Binder design against a DUF7344 domain-containing protein

The target was a DUF7344 domain-containing protein from Halobacteria.

Target sequence: MTIHPDRPTVVSDRSRLGNDGGIGRRPPSRETIRQAVDSDRRREVIRCVLVADGPVPLRTLVGRLADAEHDPTVGTTIHRLRQRIHTSLCRTHLPLLEDHDIVTWDRARSLVGPAANCGAFESVLEIDSLERPISARLE

Starting binder sequence: SNMNLNQMNAQAIYLEYLVEKNARLKAKAKPEQKPDLILRYQVTIRATEKSMAGNRAIEPKSPEERQWARDIMTRFEKVRARLVKDLREVEAS

The predicted pose of the binder on its target:
């Protein structure tokens, strides 16, 4: 038995065939969703992959994040920022998203695409787009 | 498959995160940031109300889905209540 569902507030496991609707694919757990959405960088990765409707080069993700985060009045150069973003994507963000079946990461080709759980975040990203400009003014 | 309820559940989790983020912003806000903080709470409340409307529009296909939709609505209601309470505190400060 088991499961769960990550469904309501209960977490399920893996093991057997479906139960809930979980016929071969289970919804992401609360913890998985929370981890995916509590980072500006992870939300932007998910958005880029959903909008592209196909694989996105890692270099494109780095560039978009760097353009969004770069403040020319701060001493960090855009090249140094890109390096830090690339490192964090490869060591932290992409493994987390891949592990939870939100994105695919073809390391040999450096391509990132949508995985089975990616579509669950579409409506979250609509909310994110509304609040992001206001959050930037308060940070 | 229950994609609509999966998306509502994800919205609830994200709005719960925004409650926490808004509380951190409120705790460190300077007086000159009060109008922006009020606006942020207003936007978050409207997003929550939109999510609640979307959740009410779902037609559940089973008793389990119906219960899940109700559980999600309860979470939206808690989020909205906390945002409204916090906004009133900002307005009164």

All structures and binding effects described here were predicted by computation, and none was measured in a laboratory.

1. The first candidate combined L18F in the binder's helix 1 with D71A in helix 3. Leu18 had rested against the target's Glu131, while Asp71 had only grazed the target's Pro8. Relative to the starting design, the pair was predicted to make a far looser binder and was dropped. Phe18 still met Glu131, Ala71 had no stable contact, and binder Gln11 lost its hydrogen bond to target Ser123. The bulkier ring may have disturbed the seating of helix 1, although this candidate did not separate the two changes.

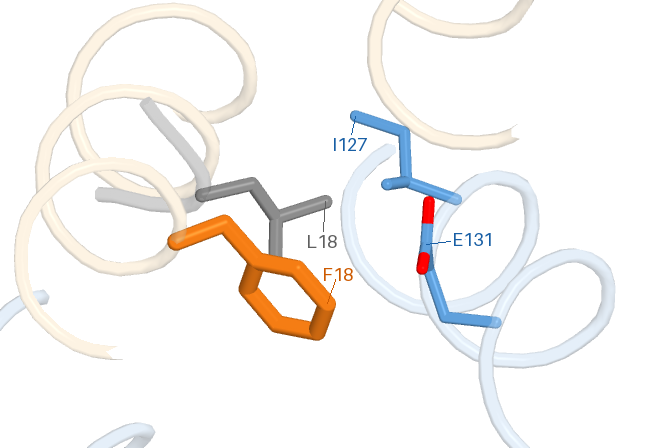
L18F beside target Ile127 and Glu131, with the old side chain in gray, the new one in orange and target residues in blue. In every panel, a dashed line is a polar contact in that particular model; the text follows the consensus of the predictions, so the two can differ.

2. L15P and L18F were made together in helix 1, where Leu15 had touched target Ile127 and Leu18 target Glu131. Against the current lead, still the starting design, predicted binding was far weaker, and neither change was kept. The candidate could not be placed reliably on the target. Proline lacks the backbone amide hydrogen that a helix relies on, so distortion of helix 1 was a plausible cause, though Phe18 may have shared the blame.

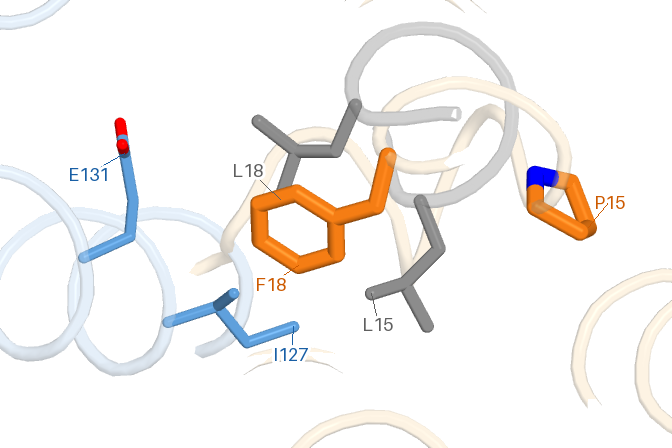
L15P and L18F near target Ile127 and Glu131, with the variant overlaid on the earlier design's pose.

3. I13V and E20D each shortened a helix 1 side chain by one carbon. Ile13 had lain against the target's Arg30, Ile33 and Arg34, and Glu20 had formed a salt bridge with that same Arg34. This form of the binder was predicted to grip the target more tightly and became the current lead. Val13 and Asp20 kept the same partners, and binder Gln33 gained packing against target Leu138. The shorter side chains may have fitted more comfortably around Arg34, but neither could be credited alone.

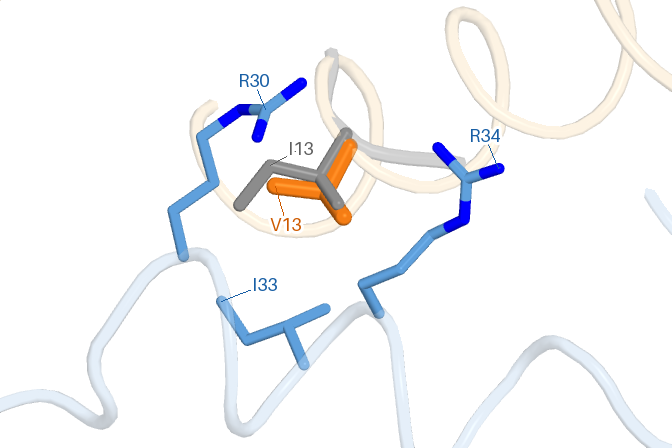
I13V among target Arg30, Ile33 and Arg34.

4. V13A trimmed binder position 13 further, where valine had contacted target Arg30, Ile33 and Arg34. The change greatly worsened predicted binding, so valine stayed. Ala13 no longer reached Arg34. Despite some new contacts elsewhere, binder Tyr14 lost its hold on target Arg43, and binder Tyr17 parted from target Asp38. A lone methyl group was probably too small to fill this site and keep the nearby tyrosines in position.

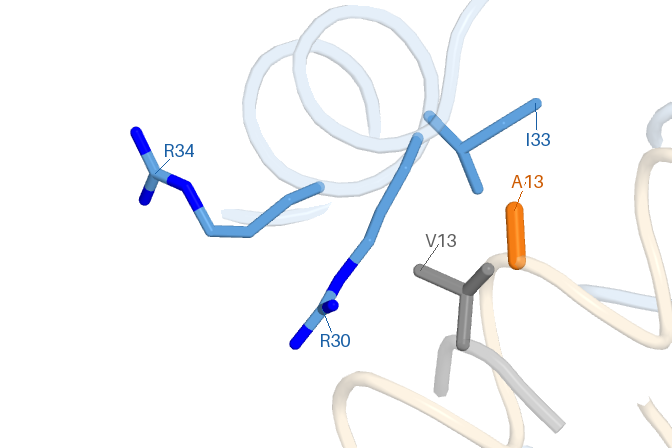
V13A with target Arg30, Ile33 and Arg34.

5. W68A removed a large aromatic ring from helix 3. Trp68 had touched target Pro8 in the starting design but had no persistent contact in the current lead. The binder was predicted to be neither tighter nor looser, and tryptophan was retained. Ala68 also stayed clear of the target, suggesting that the ring contributed little to binding in this design.

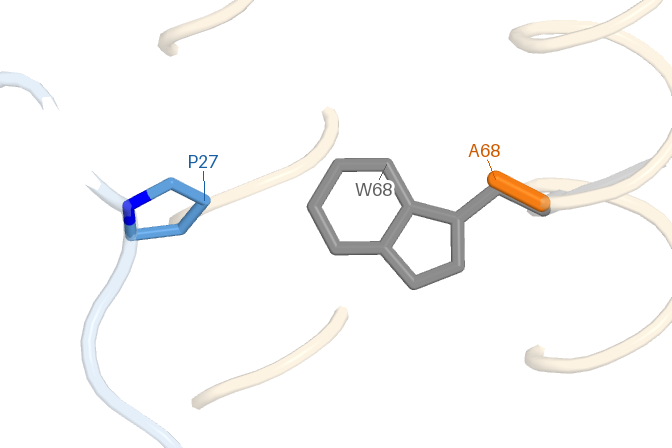
W68A shown with target Pro27.

6. Q7H altered the early part of helix 1, where Gln7 had hydrogen-bonded to the backbone of target Gly119 and leaned on target Ala120. Compared with the current lead, computed binding was about equivalent, and the change was not adopted. His7 kept the Ala120 contact but hydrogen-bonded to target Ser123 in place of Gly119. One polar attachment apparently made up for the other.

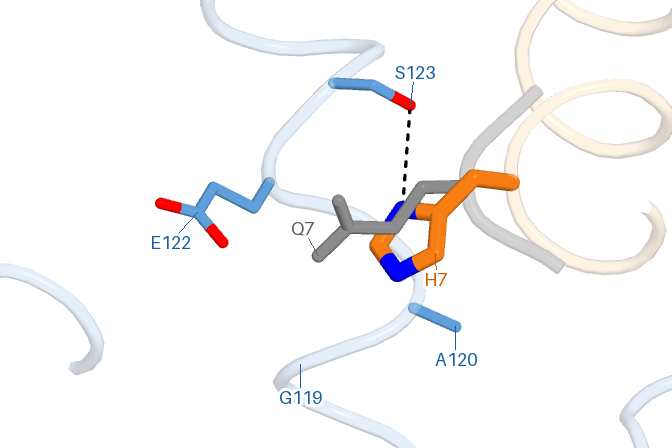
Q7H near target Gly119, Ala120, Glu122 and Ser123.

7. E16L and L18I came together in helix 1. In the current lead, Glu16 had formed a salt bridge with target Arg30, and Leu18 had only brushed target Ile127 and Glu131. The resulting binder was predicted to grip far less tightly and was set aside. Leu16 scarcely reached Arg30, Ile18 scarcely reached Glu131, and the binder shifted, breaking the hydrogen bond from its Tyr14 to target Arg43. Isoleucine branches close to the backbone and may have fitted poorly, but its effect could not be separated from that of Leu16.

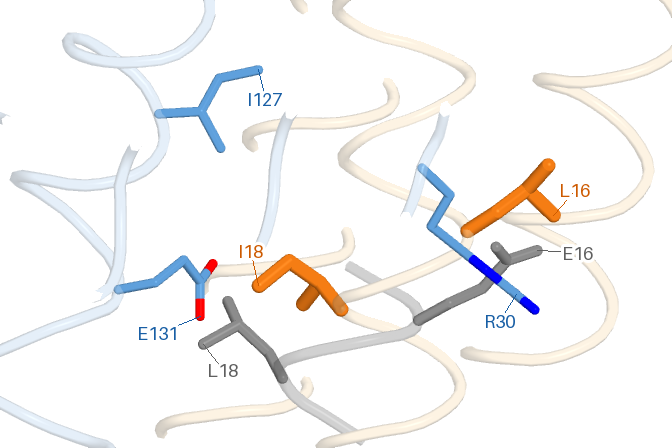
E16L and L18I with target Arg30, Ile127 and Glu131.

8. Y17R replaced a helix 1 tyrosine that had lain across target Arg34 and Asp38. It sharply worsened modelled binding and was rejected. Arg17 found no lasting partner, and the binder adopted a different pose. Although arginine might in principle have paired with Asp38, the change removed a flat packing surface and put a positive charge near Arg34, either of which could have unseated the helix.

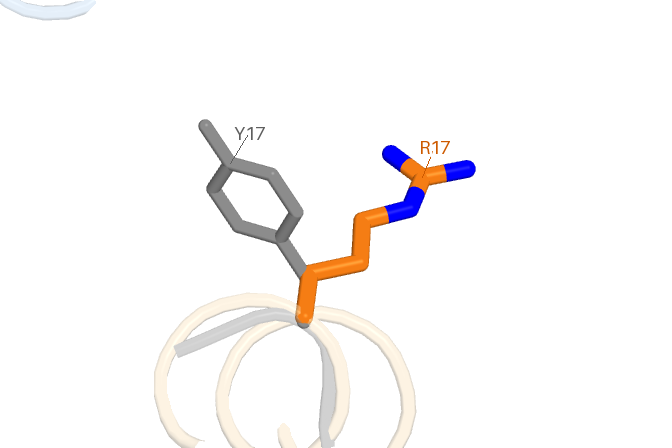
Y17R, with the old binder superimposed on the new pose.

9. Y14I in helix 1 was paired with R40D in helix 2. Tyr14 had nestled among target Val37, Arg43, Val124, Ile127 and Asp128, hydrogen-bonding to Arg43, Asp128 and Glu131. Binder Arg40 had formed a salt bridge with Glu131 and touched target Ile134 and Leu138. The changes were predicted to make a far looser binder than the current lead and were discarded. The pose moved, leaving Ile14 with only Val37 and placing Asp40 against target Pro133. Loss of the tyrosine's network was a likely cause, though a negative charge near Glu131 may also have hurt.

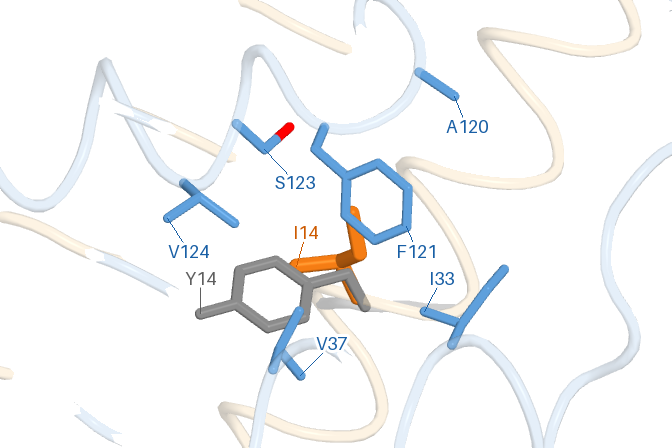
Y14I near target Ile33, Val37, Phe121 and Val124, with the old binder overlaid on the new pose.

10. V43M lengthened a helix 2 side chain that had contacted target Leu130, Glu131 and Ile134. Against the current lead, predicted affinity was roughly equivalent, so valine remained. Met43 still met Leu130 and Ile134, though no longer Glu131. This nonpolar patch seemed to accept either side chain without rewarding the extra length.

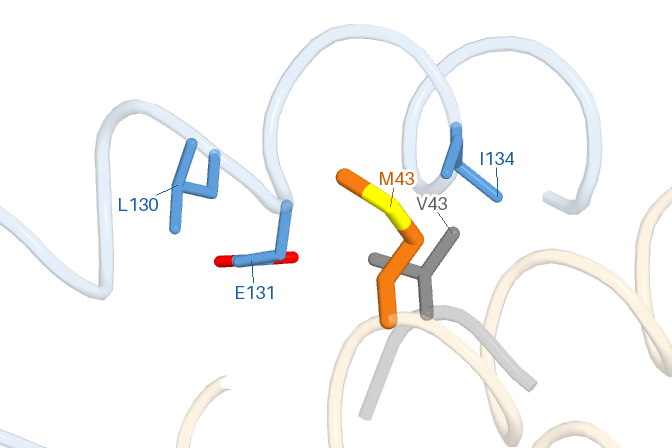
V43M beside target Leu130, Glu131 and Ile134.

11. L25I exchanged isomers late in helix 1, where Leu25 had rested on target Leu138. The L25I form was expected to grip the target about as tightly and was not carried forward. Ile25 preserved the Leu138 contact, which probably explained the tolerance. Binder Lys21 lost its hydrogen bond to target Ser135 at no evident cost.

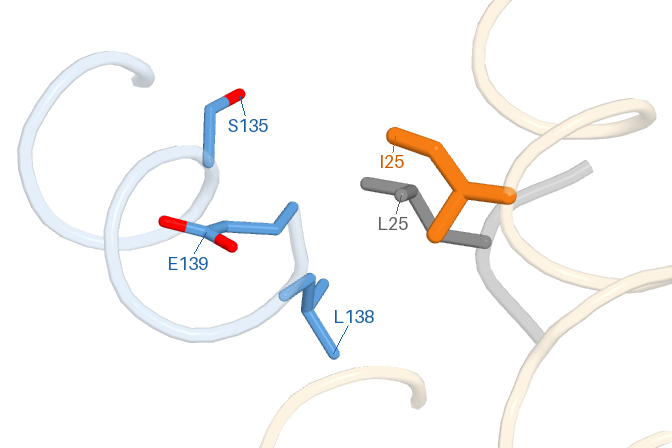
L25I near target Ser135, Leu138 and Glu139.

12. R75S removed a positive charge from helix 3, where Arg75 had sat close to the likewise positive Arg30 of the target. The change improved predicted binding and joined the current lead. Ser75 made only a glancing contact with Arg30, which now hydrogen-bonded to binder Asn9. The gain most likely came from relieving repulsion, which may also have let the target arginine settle against helix 1.

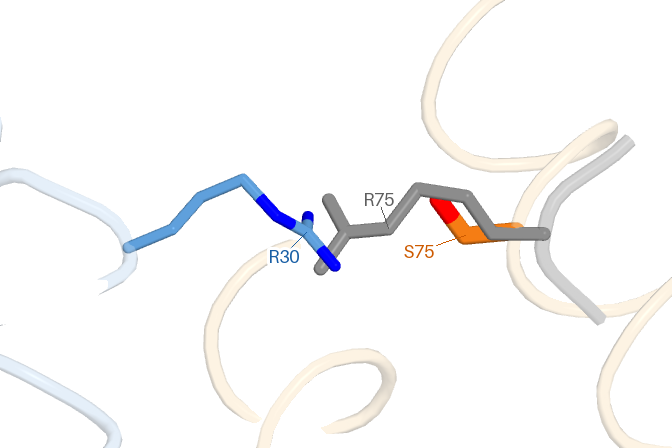
R75S with target Arg30.

13. R40L replaced the helix 2 arginine that had formed a salt bridge with target Glu131 and lain along target Ile134, Ser135 and Leu138. Relative to the current lead, it was predicted to make a tighter binder, and it was kept. Leu40 retained the packing, while binder Lys21 took over the salt bridge to Glu131. Binder Leu25 gained contacts with target Ser135 and Glu139, although helix 2 lost some with target Arg137 and Leu138. Leucine probably suited this largely nonpolar patch better, especially with a lysine nearby to pair with the glutamate.

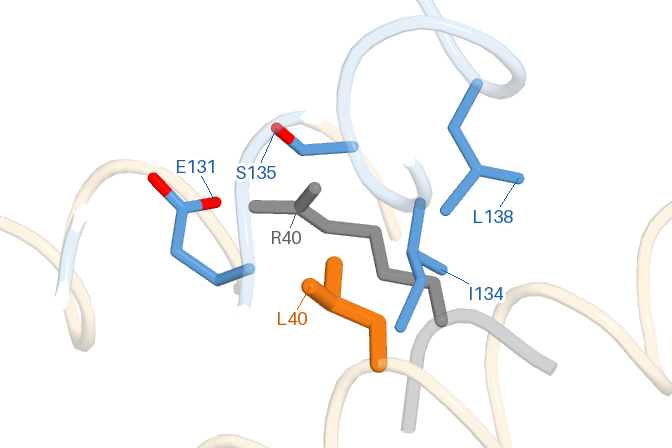
R40L among target Glu131, Ile134, Ser135 and Leu138.

14. L18F was now made alone, at the helix 1 leucine that had been touching target Glu131. Compared with the current lead, computed binding was weaker, and leucine stayed. Phe18 still contacted Glu131, but the pose shifted, and binder Tyr14 and Lys21 lost their respective hydrogen bonds to target Arg43 and Ser135. The ring appeared too bulky to fit without displacing its neighbours, which suggested that it had also contributed to the losses in the first two candidates.

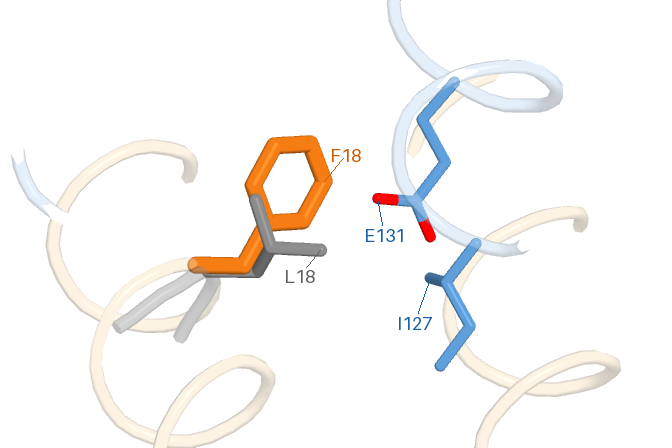
L18F next to target Ile127 and Glu131.

15. E16D shortened a helix 1 glutamate that had touched target Ile3 and formed a salt bridge with target Arg30. This form was modelled as gripping about as tightly as the current lead, which stood unchanged. Asp16 gave up both contacts and paired with target Arg34. With two arginines within reach, one salt bridge could apparently substitute for the other.

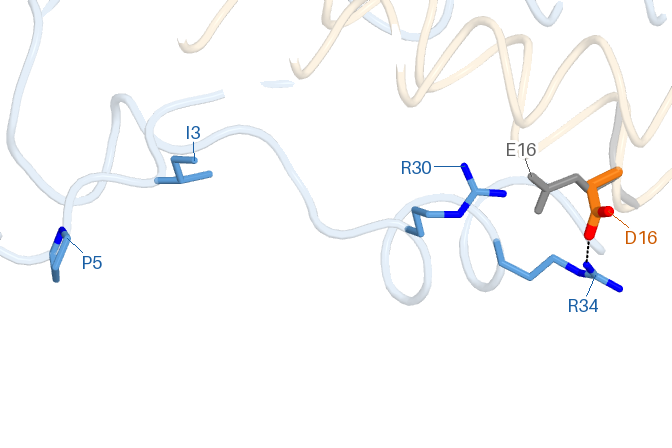
E16D near target Ile3, Pro5, Arg30 and Arg34.

16. Q7E put a charge on the helix 1 residue that had hydrogen-bonded to the backbone of target Gly119 and touched target Ala120. It left predicted binding essentially alone and was not retained. Glu7 stayed against Ala120, lost the hydrogen bond and lay near the negative charge of target Glu122. The contacts did not explain why these apparent drawbacks cost so little.

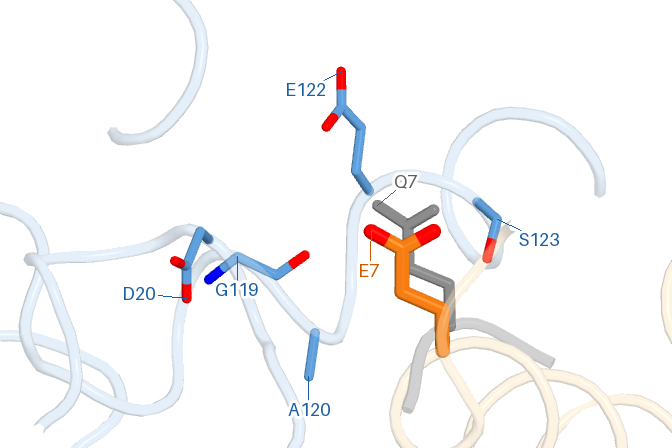
Q7E with target Gly119, Ala120, Glu122 and Ser123.

17. E16Q neutralised binder Glu16, the partner of target Ile3 and Arg30, while preserving its length. The binder was predicted to be neither tighter nor looser than the current lead, and glutamate was kept. Gln16 lost both contacts and only skimmed target Arg34. The salt bridge therefore seemed to be worth little, as is common for surface ion pairs that compete with water.

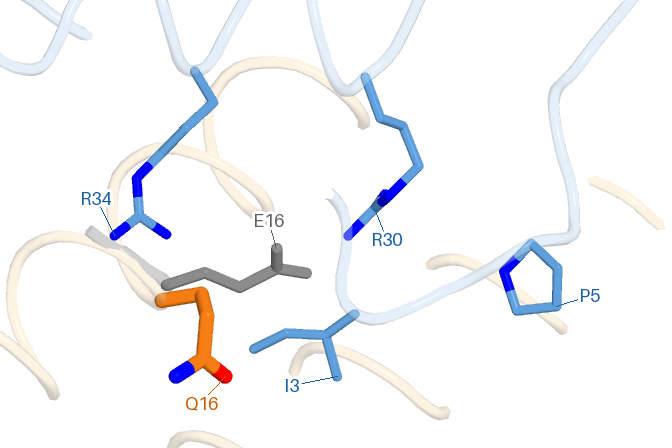
E16Q beside target Ile3, Pro5, Arg30 and Arg34.

18. V13W put a tryptophan where the helix 1 valine had fitted against target Arg30, Ile33 and Arg34. Against the current lead, predicted binding was far weaker, and the change was rejected. Trp13 touched Arg30 and Ile33 but not Arg34. The binder shifted, and its Tyr14 lost contact with target Arg43 along with its hydrogen bond to target Glu131. Taken with V13A, this suggested a site of limited size, where either underfilling or overfilling disturbed the adjacent tyrosine.

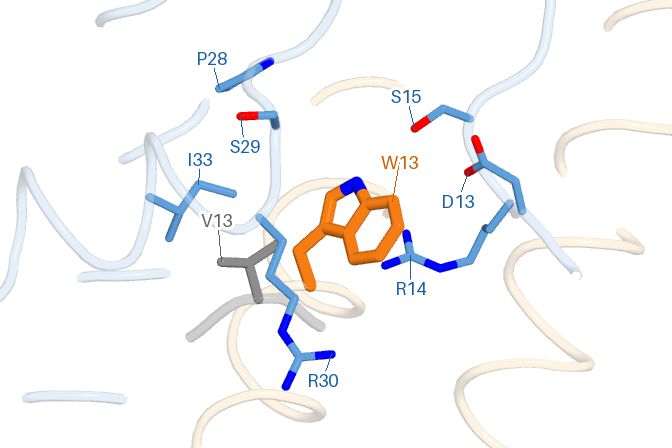
V13W near target Pro28, Ser29, Arg30 and Ile33.

The best design was candidate 13, which carried I13V, E20D, R40L and R75S. Its interface was modelled with confidence, and it was predicted to bind far better than the starting design.

Final binder sequence: SNMNLNQMNAQAVYLEYLVDKNARLKAKAKPEQKPDLILLYQVTIRATEKSMAGNRAIEPKSPEERQWARDIMTSFEKVRARLVKDLREVEAS

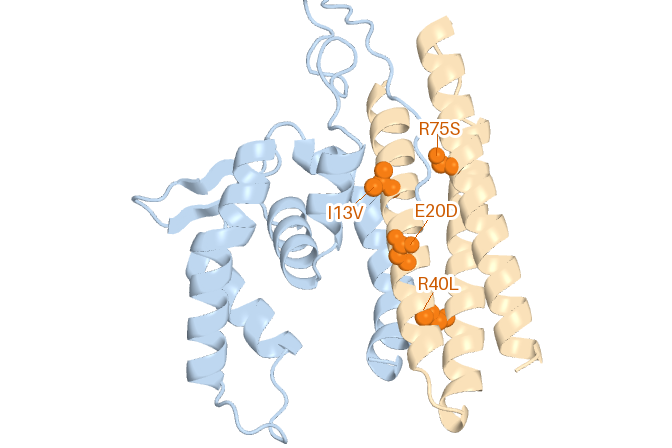
The final complex, with the target in pale blue, the binder in pale orange and the side chains that differ from the start as orange spheres.

The predictions favored an interface built around binder positions 13, 14, 17 and 18 in helix 1. Position 13 called for a medium-sized aliphatic residue such as valine against target Arg30, Ile33 and Arg34. Tyrosine suited position 14, where it combined packing with hydrogen bonds. It was never changed alone, but its bond to target Arg43 disappeared in several poorer candidates. Tyrosine was strongly preferred to arginine at position 17, and leucine was preferred to phenylalanine at 18. An acidic residue at position 20 paired with target Arg34.

On helix 2, the predictions favored leucine at position 40 against target Ile134 and Leu138, and accepted valine or methionine at 43. On helix 3, they favored a small, neutral serine at position 75, near target Arg30. Binder positions 7, 16, 25 and 68 tolerated the single changes tried. The features to avoid were very small or very large side chains at 13, added bulk at 18, arginine close to the target's Arg30 or Arg34, and probably proline within helix 1.